# A nanobody against a RelE/ParE family toxin

The target is a type II toxin-antitoxin system RelE/ParE family toxin from a Flavobacteriales bacterium.

Target sequence: MTLEVSTSARQRLLGIWKRIRDGSSVERAEKVEERLLLRANELLAEPLKGPPEPHLAELNEGHRFLLLGRYKIIYRIIGEVIHITDFFDTKQHPSRMRG

Starting nanobody, numbered sequentially along the chain: QVQLQESGGGLVQAGGSLRLSCAASGRPVILLTMGWFRQAPGKEREFVAAVRWMFGGTYYADSVKGRFTISRDNAKNTVFLQMNSLKPEDTAVYYCAGTTKADFRARASEYDYWGKGTQVTVSS

Co-folded model of the target and the binder:
Amino acid sequence: MTLEVSTSARQRLLGIWKRIRDGSSVERAEKVEERLLLRANELLAEPLKGPPEPHLAELNEGHRFLLLGRYKIIYRIIGEVIHITDFFDTKQHPSRMRG
Amino acid sequence: QVQLQESGGGLVQAGGSLRLSCAASGRPVILLTMGWFRQAPGKEREFVAAVRWMFGGTYYADSVKGRFTISRDNAKNTVFLQMNSLKPEDTAVYYCAGTTKADFRARASEYDYWGKGTQVTVSS
């Protein structure tokens, strides 16, 4: 199993990073980045760990999520690859979630 | 576990160039910081360069700034060290290192994963 972060998920994580940097500090932004990616790394050992994501169920593409605080890490498994599709801030409307 | 493997070392004349590679293999975690350390005989292991995974700065020891360039290819889980304008003082075993921490670290004790090293010898 390998882990791949989509272009849109990378953009979402950058947005989170910048908001925390601007609202707090670079050090805090780096800590949140670290925690999110450590959480995502758990999937390499346990790819089915996250439950199905109900807000993306209509896509029928097997999206799952992990929680870290207010954030969801949205992912799906295609073959031997775990695809991270979003780092979603649950303070935002679910329609902004990316599959 | 993550396994790191260096390649590209060798013998080179002063003023020459080498490109070191380090591949991560096994069951790869995302290593948020990867870097290079070096150790000359009878000396302590010293920091050379580091690069962050995604939002990234590169960091260099003063002794190599302007001569060495670190880069990484996250799709291949590989980090590179381009070494130009080599000096005899650059002669050392070069070690690849990695950590799951996001912040830059110059101390060897702060890295969790290590390669076995590759010899670089710069003749005058």
């Amino acid at each position: 199993m390998t882990l791949e972060v989509s272009t849109s998920a990378r953009q979402r994580l950058l947005g989170i990073w910048k908001r925390i940097r601007d609202g707090s500090s670079v050090e805090r932004a780096e800590k949140v980045e670290e925690r999110l990616l450590l959480r995502a790394n758990e999937l390499l050992a346990e790819p089915l760990k996250g439950p199905p994501e109900p807000h993306l169920a209509e896509l029928n593409e097997g999206h799952r999520f992990l929680l870290l605080g207010r954030y969801k890490i949205i992912y799906r498994i295609i073959g031997e690859v775990i695809h991270i599709t979003d780092f979603f801030d649950t303070k935002q409307h679910p329609s902004r979630m990316r599959g | 576990q993550v396994q790191l493997q260096e390649s590209g070392g060798g013998l080179v004349q002063a003023g020459g160039s080498l490109r070191l590679s380090c591949a991560a293999s096994g069951r790869p975690v995302i290593l948020l910081t990867m870097g290079w350390f070096r150790q000359a005989p009878g000396k302590e292991r010293e920091f050379v360069a580091a690069v962050r995974w995604m939002f990234g700065g590169t960091y260099y020891a003063d002794s190599v700034k302007g001569r060495f360039t670190i880069s990484r290819d996250n799709a291949k889980n590989t980090v590179f060290l381009q070494m130009n304008s080599l000096k005899p003082e650059d002669t050392a075993v070069y070690y690849c290192a990695g950590t799951t921490k996001a912040d830059f670290r110059a101390r060897a004790s702060e890295y969790d994963y290590w390669g076995k090293g590759t010899q670089v010898t710069v003749s005058s």

All structures and binding outcomes described here are computed predictions, not measurements.

## The CDR1 loop and the target's glutamates

The first mutant puts isoleucine in place of the binder's Val29, and its predicted affinity is compromised. In the starting design, which serves as the baseline, this CDR1 valine only grazes the target's Asn41 and Leu44. Isoleucine adds just a methylene group, yet the mutant has no reliable modelled pose, so contacts cannot explain the loss. Val29 stays.

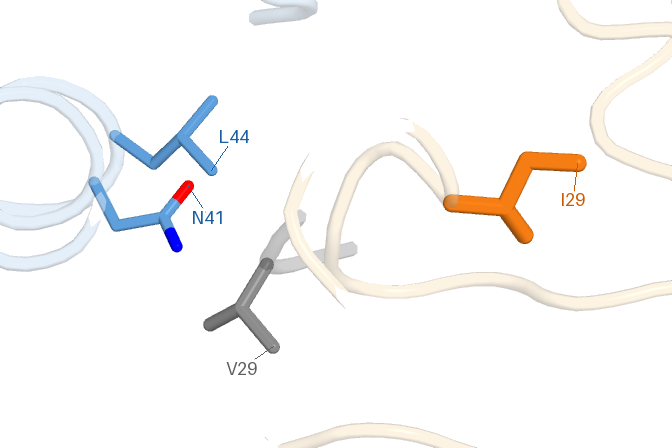
Isoleucine in place of Val29, laid onto the baseline pose near target Asn41 and Leu44, with the old side chain gray, the new one orange and the target's residues blue. Throughout, dashed lines are the polar contacts of just the one model drawn; some don't hold up in repeat predictions, and the text doesn't count them.

Asparagine in place of the binder's Arg27, together with tyrosine in place of Arg52, is predicted to impair binding, and neither change is kept. Arg27 in CDR1 only brushes the target's Leu44 and Ala45, whereas Arg52 in CDR2 forms salt bridges with its Glu30 and Glu33. No dependable pose emerges for the mutant. Losing those bridges is a plausible cause, but the changes are not tested separately.

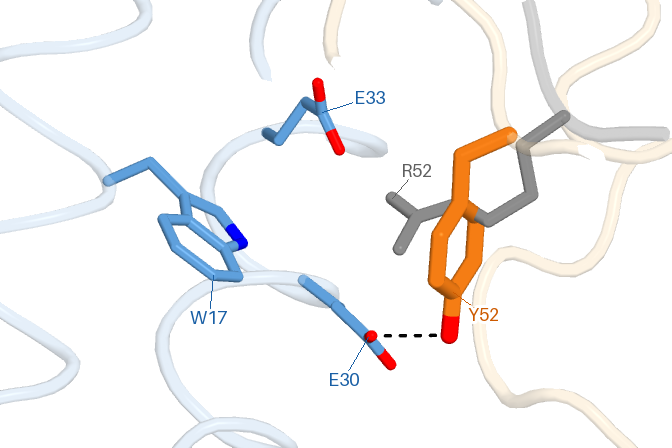
Tyrosine in place of Arg52, with target Trp17, Glu30 and Glu33.

With arginine in place of Lys101 in the binder's CDR3, predicted affinity holds steady. Both side chains lie against the target's Glu34, and both are long and positively charged, which may make them interchangeable beside a glutamate. The baseline keeps its lysine.

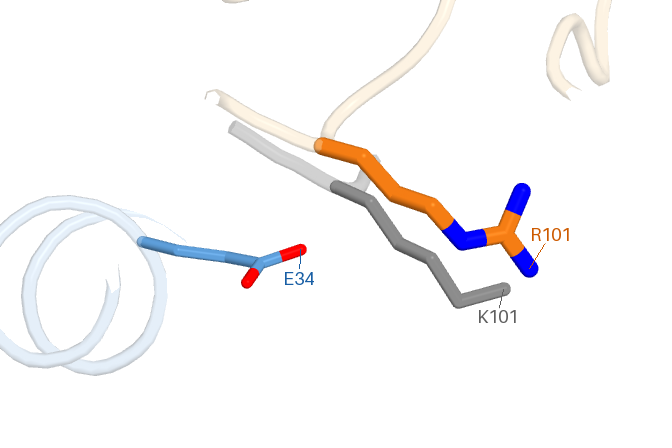
Arginine in place of Lys101, beside target Glu34.

The binder bearing leucine in place of Ile30 performs like the baseline in the prediction. This CDR1 isoleucine rests on the target's Leu3 and Asn41, and its backbone makes a hydrogen bond to Asn41. Leucine preserves that bond and the Leu3 contact while trading packing against Asn41 for Leu37. Either isomer seems to supply enough nonpolar surface, and Ile30 remains.

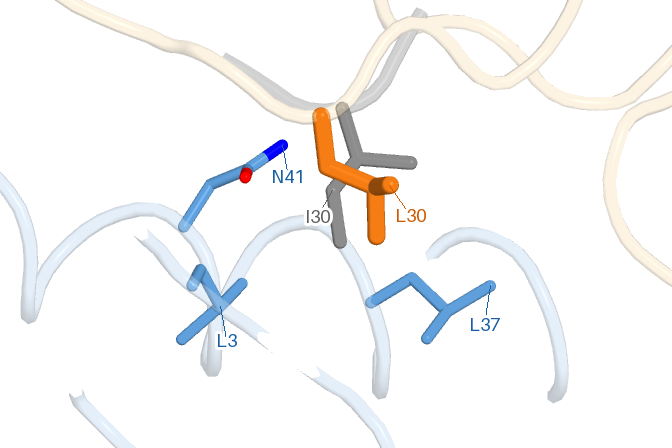
Leucine in place of Ile30, with target Leu3, Leu37 and Asn41.

## The CDR2 loop and its surroundings

When leucine in place of Pro28 and leucine in place of Met54 enter the baseline together, predicted binding is greatly improved. Position 28 in CDR1 stays peripheral: proline skims the target's Leu44, and leucine adds only glancing contact with Met1, Thr2 and Leu3. More happens in CDR2. Met54 lies against the target's Arg10 and Leu13, whereas Leu54 nestles among Leu13, Leu14, Trp17 and Glu33 and makes a backbone hydrogen bond to Arg10.

The neighbors adjust as well. The binder's Ile30 exchanges packing on target Asn41 for Val5 and Leu37, and its Trp53 reaches Leu13, while its Phe55 and Thr100 lose Glu33 and Leu38, respectively. A branched hydrocarbon plausibly suits this largely nonpolar helical surface, but removing proline could also let CDR1 relax, so neither change can take sole credit. Both pass into the new baseline.

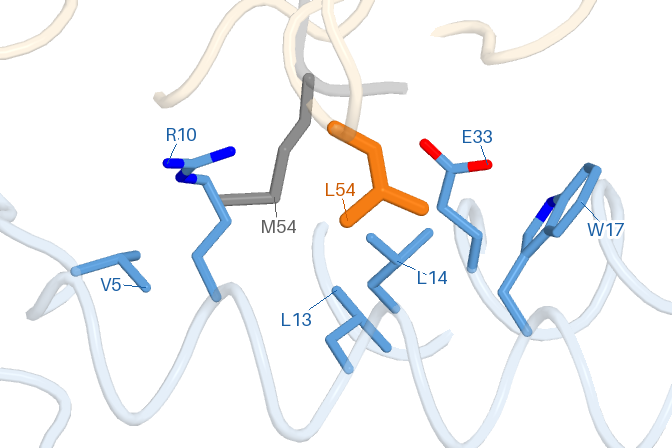
Leucine in place of Met54, with target Val5, Arg10, Leu13, Leu14, Trp17 and Glu33.

For the mutant with lysine in place of the binder's Leu54, predicted binding deteriorates sharply, and no trustworthy pose is found. Lysine would bring a charge among the target's Leu13, Leu14 and Trp17, close to the positive Arg10. The cost of shedding water there probably outweighs any attraction to Glu33. Leu54 is retained.

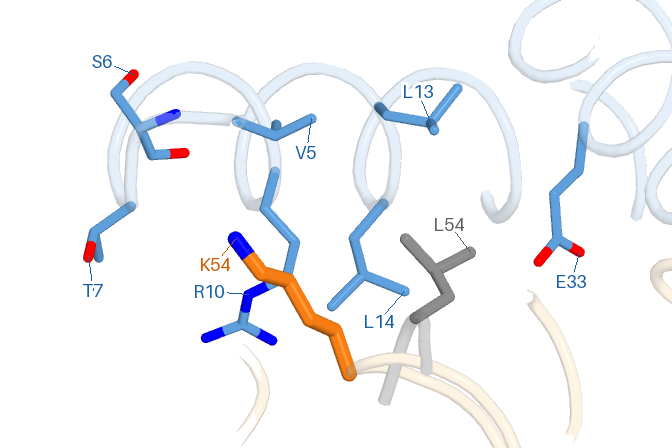
Lysine in place of Leu54, laid onto the baseline pose, with target Val5, Ser6, Thr7, Arg10, Leu13, Leu14 and Glu33.

Predicted affinity is severely compromised with leucine in place of the binder's Ile30 and serine in place of its Arg52. Ile30 now covers the target's Leu3, Val5 and Leu37, and Arg52 still pairs with Glu30 and Glu33, but the mutant cannot be placed with confidence. Because Leu30 is tolerated in the starting design, suspicion falls on the short, uncharged serine, although this pair does not isolate it. Both changes are dropped.

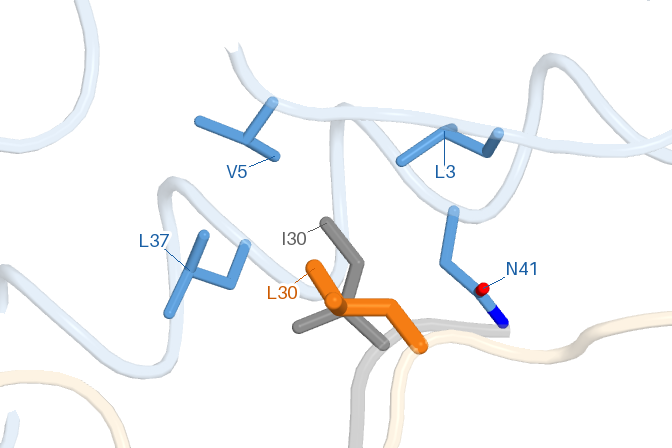
Leucine in place of Ile30, with target Leu3, Val5, Leu37 and Asn41.

Lysine in place of the binder's Arg52 conserves the charge, yet is predicted to impair binding. It keeps the salt bridge to target Glu30 and loses the one to Glu33. Elsewhere, the binder's Ile30 leaves target Val5, and its Ala102 loses a backbone hydrogen bond to Glu34. Arginine's broad guanidinium group can span neighboring carboxylates, which lysine's compact ammonium group apparently fails to do here. Arg52 stays.

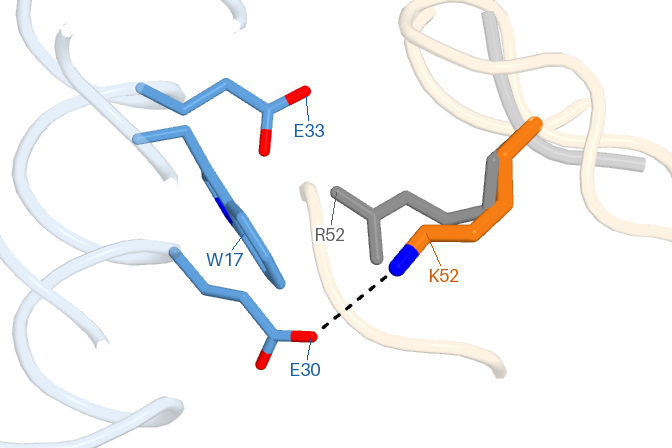
Lysine in place of Arg52, with target Trp17, Glu30 and Glu33.

## Along the helix from Glu30 to Leu44

With alanine in place of Leu32 in the binder's CDR1, predicted affinity rises. Leucine presses against the target's Glu33, Glu34 and Leu37, while alanine only grazes Glu33 and Leu37. The binder's Thr100 regains target Leu38, though its Ala102 gives up the backbone hydrogen bond to Glu34. A bulky hydrocarbon may crowd the glutamates or screen them from water, so that less contact serves better. Ala32 joins the baseline.

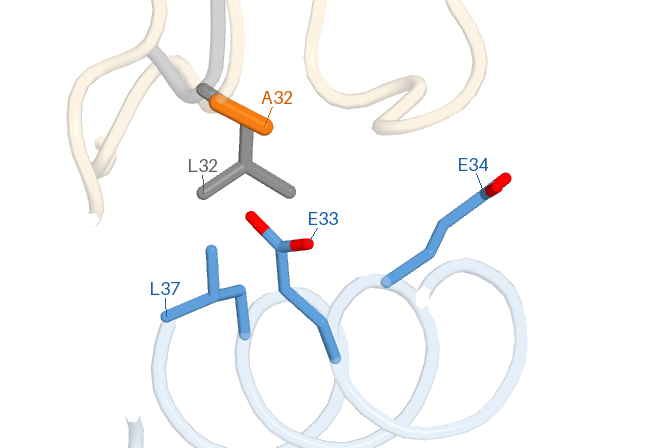
Alanine in place of Leu32, with target Glu33, Glu34 and Leu37.

The binder bearing isoleucine in place of Val29, this time on the updated sequence, is predicted to outperform the baseline, and Ile29 is carried forward. Valine now sits firmly against the target's Asn41 and Leu44, and isoleucine does the same, while the binder's Ile30 and Trp53 lose target Val5 and Leu13, respectively. These contacts offer no clear reason for the gain. The same change is unfavorable in the starting design, so the intervening changes may have seated CDR1 where extra bulk is useful.

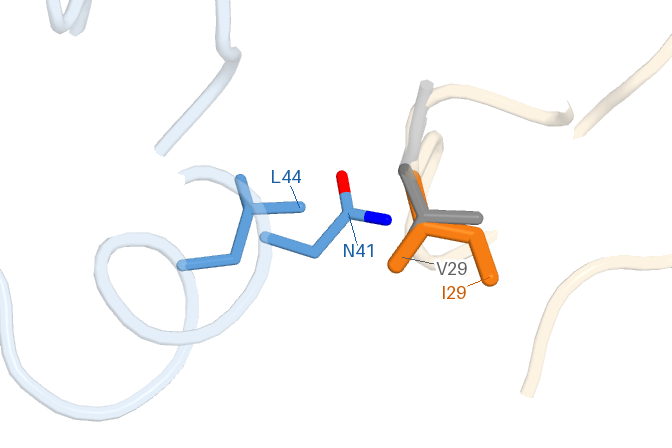
Isoleucine in place of Val29, with target Asn41 and Leu44.

## Where CDR2 and CDR3 meet the helices

When phenylalanine is introduced in place of the binder's Leu54, predicted binding is greatly weakened. The ring meets the same Leu13, Leu14, Trp17 and Glu33 on the target, but the backbone hydrogen bond to Arg10 disappears. The binder's Leu28 gains contact with target Thr2, evidently without compensating. A larger, rigid side chain may push the CDR2 backbone out of position, suggesting that shape matters along with hydrophobicity. Leucine remains.

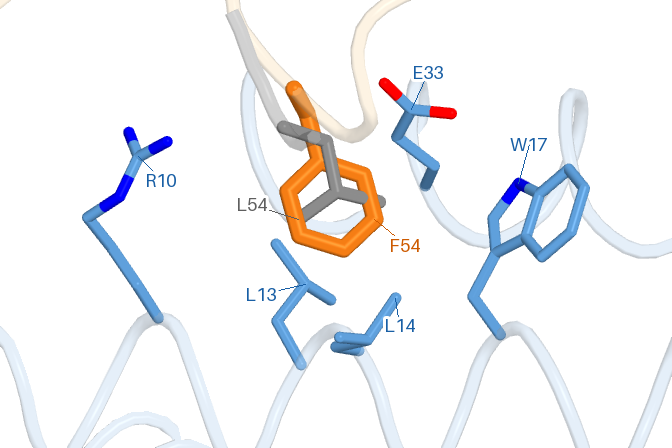
Phenylalanine in place of Leu54, with target Arg10, Leu13, Leu14, Trp17 and Glu33.

For the mutant with asparagine in place of Asp103 in the binder's CDR3, binding is expected to persist unchanged. Aspartate holds a negative charge near the target's Glu30 and Glu34, and the neutral amide touches them only lightly. Removing the like charge brings no evident benefit, perhaps because water already screens it. The baseline keeps Asp103.

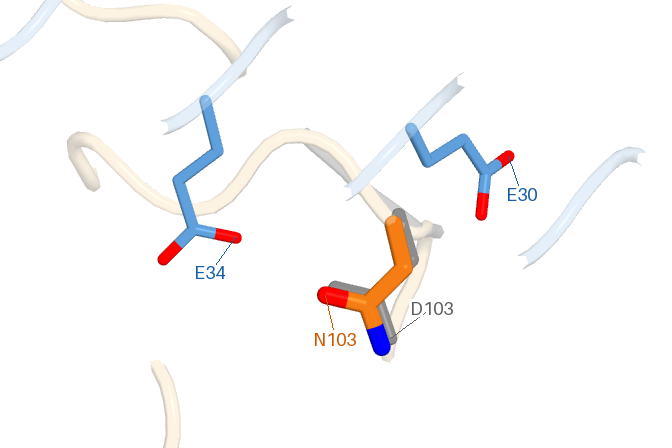
Asparagine in place of Asp103, near target Glu30 and Glu34.

Predicted affinity is compromised when the binder takes serine in place of Ala32 and threonine in place of Ala102. Serine, like alanine, just skims the target's Leu37. Threonine preserves alanine's packing against target Glu30, Glu33 and Glu34, and adds hydrogen bonds to Glu34 and the backbone of Glu30, but the binder's Lys101 loses its hold on Glu34. The new bonds may not repay that loss or the cost of taking hydroxyl groups out of water. Neither change can be blamed alone, and both alanines stay.

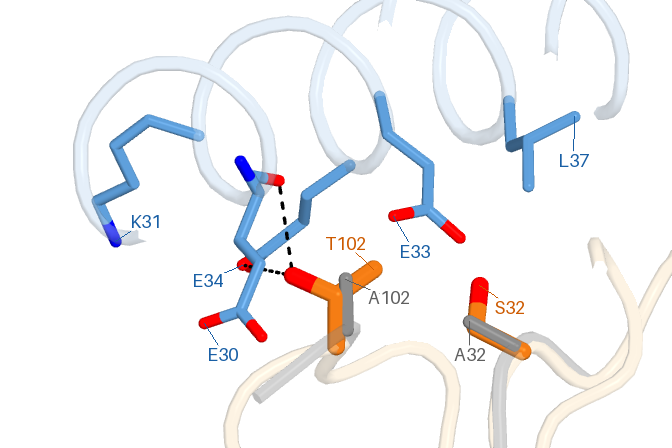
Threonine in place of Ala102 and serine in place of Ala32, with target Glu30, Lys31, Glu33, Glu34 and Leu37.

Lysine in place of the binder's Asp103 reverses a charge, yet does not move predicted binding. The like-charge pairing with target Glu30 and Glu34 gives way to packing against Glu30, with no salt bridge. Since negative, neutral and positive side chains fare alike, this position seems to contribute little. The change is not adopted.

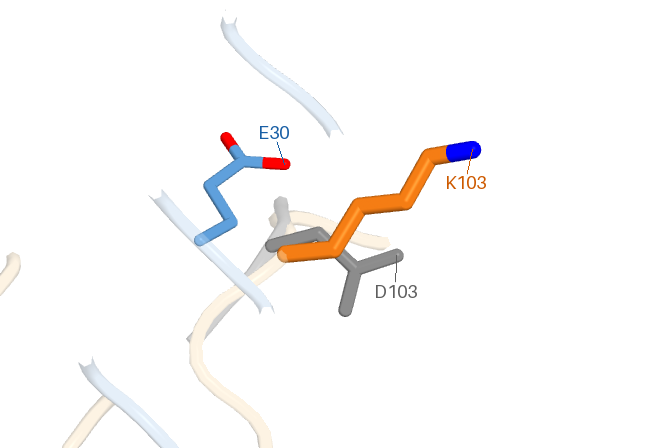
Lysine in place of Asp103, beside target Glu30.

With leucine in place of the binder's Arg52, predicted affinity falls steeply. The salt bridges to target Glu30 and Glu33 vanish, and leucine finds no stable partner. The binder's Ala102 and Asp103 also draw away from target Glu34, although its Trp53 recovers Leu13. This single change supports the inference that the glutamates need a long, positive side chain here, and Arg52 is kept.

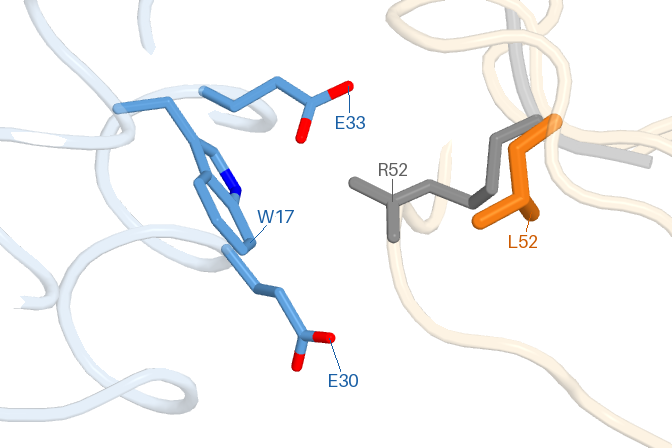
Leucine in place of Arg52, with target Trp17, Glu30 and Glu33.

## The flanks at Glu34 and Leu44

The binder bearing threonine in place of Lys101 falls far short of the baseline in the prediction. Lysine lies along the target's Glu34, which the shorter, neutral threonine hardly reaches, and renewed contact between binder Trp53 and target Leu13 does not make up for it. Length, positive charge or both probably matter, even without a modelled salt bridge. Lys101 stays.

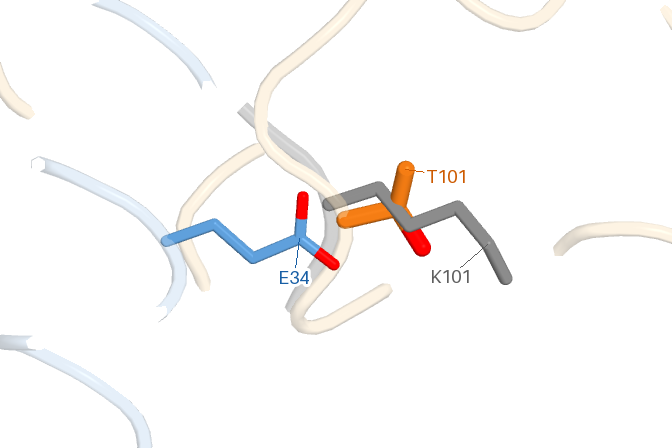
Threonine in place of Lys101, near target Glu34.

When glutamate is introduced in place of the binder's Arg27, predicted binding is left essentially unchanged. Both side chains rest against the target's Leu44, presumably through their methylene groups, so the sign of the charge appears unimportant. The baseline retains arginine.

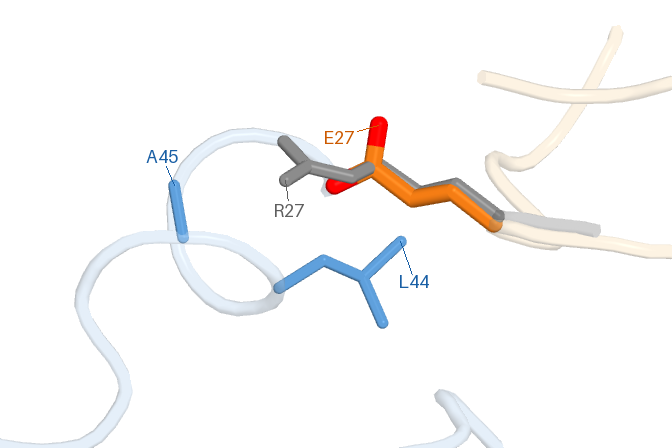
Glutamate in place of Arg27, with target Leu44 and Ala45.

For the mutant with arginine in place of Lys101, now in the current baseline, binding is again expected to persist unchanged. Arginine touches the target's Glu34 only lightly, much as threonine does, yet carries no such penalty. Nearby positive charge therefore seems a better explanation than close packing. Lysine is kept.

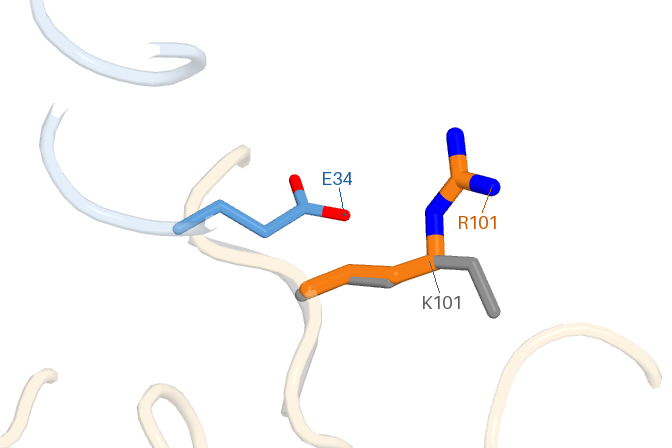
Arginine in place of Lys101, near target Glu34.

## The interface as a whole

The best design has leucine in place of Pro28, isoleucine in place of Val29, alanine in place of Leu32 and leucine in place of Met54. It is predicted to bind far better than the starting nanobody, with a confidently modelled interface.

Final sequence: QVQLQESGGGLVQAGGSLRLSCAASGRLIILATMGWFRQAPGKEREFVAAVRWLFGGTYYADSVKGRFTISRDNAKNTVFLQMNSLKPEDTAVYYCAGTTKADFRARASEYDYWGKGTQVTVSS

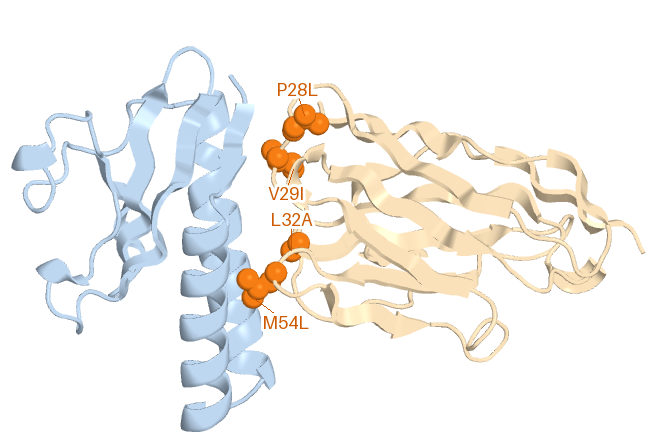
The final complex, with the target pale blue, the binder pale orange and the side chains that differ from the start as orange spheres.

The predictions favor well-fitted nonpolar side chains against the target's helices. The binder's Leu54 sits among target Leu13, Leu14 and Trp17, with a backbone hydrogen bond to Arg10, and lysine or phenylalanine there is strongly disfavored. It is flanked by Trp53 and Phe55, which are never varied. In CDR1, Ile30 covers target Leu3 and Leu37 and hydrogen-bonds through its backbone to Asn41. Ile29 meets target Asn41 and Leu44, but is favored only after other changes are in place.

Opposite the target's glutamates, the predictions favor arginine specifically at binder position 52, bridging Glu30 and Glu33, and either lysine or arginine at 101, near Glu34. They prefer alanine to leucine at 32, and are largely indifferent to charge at 27 and 103. They argue against giving up the positive charge at 52 or 101, and against adding hydroxyl groups at 32 and 102 together, even when new hydrogen bonds result.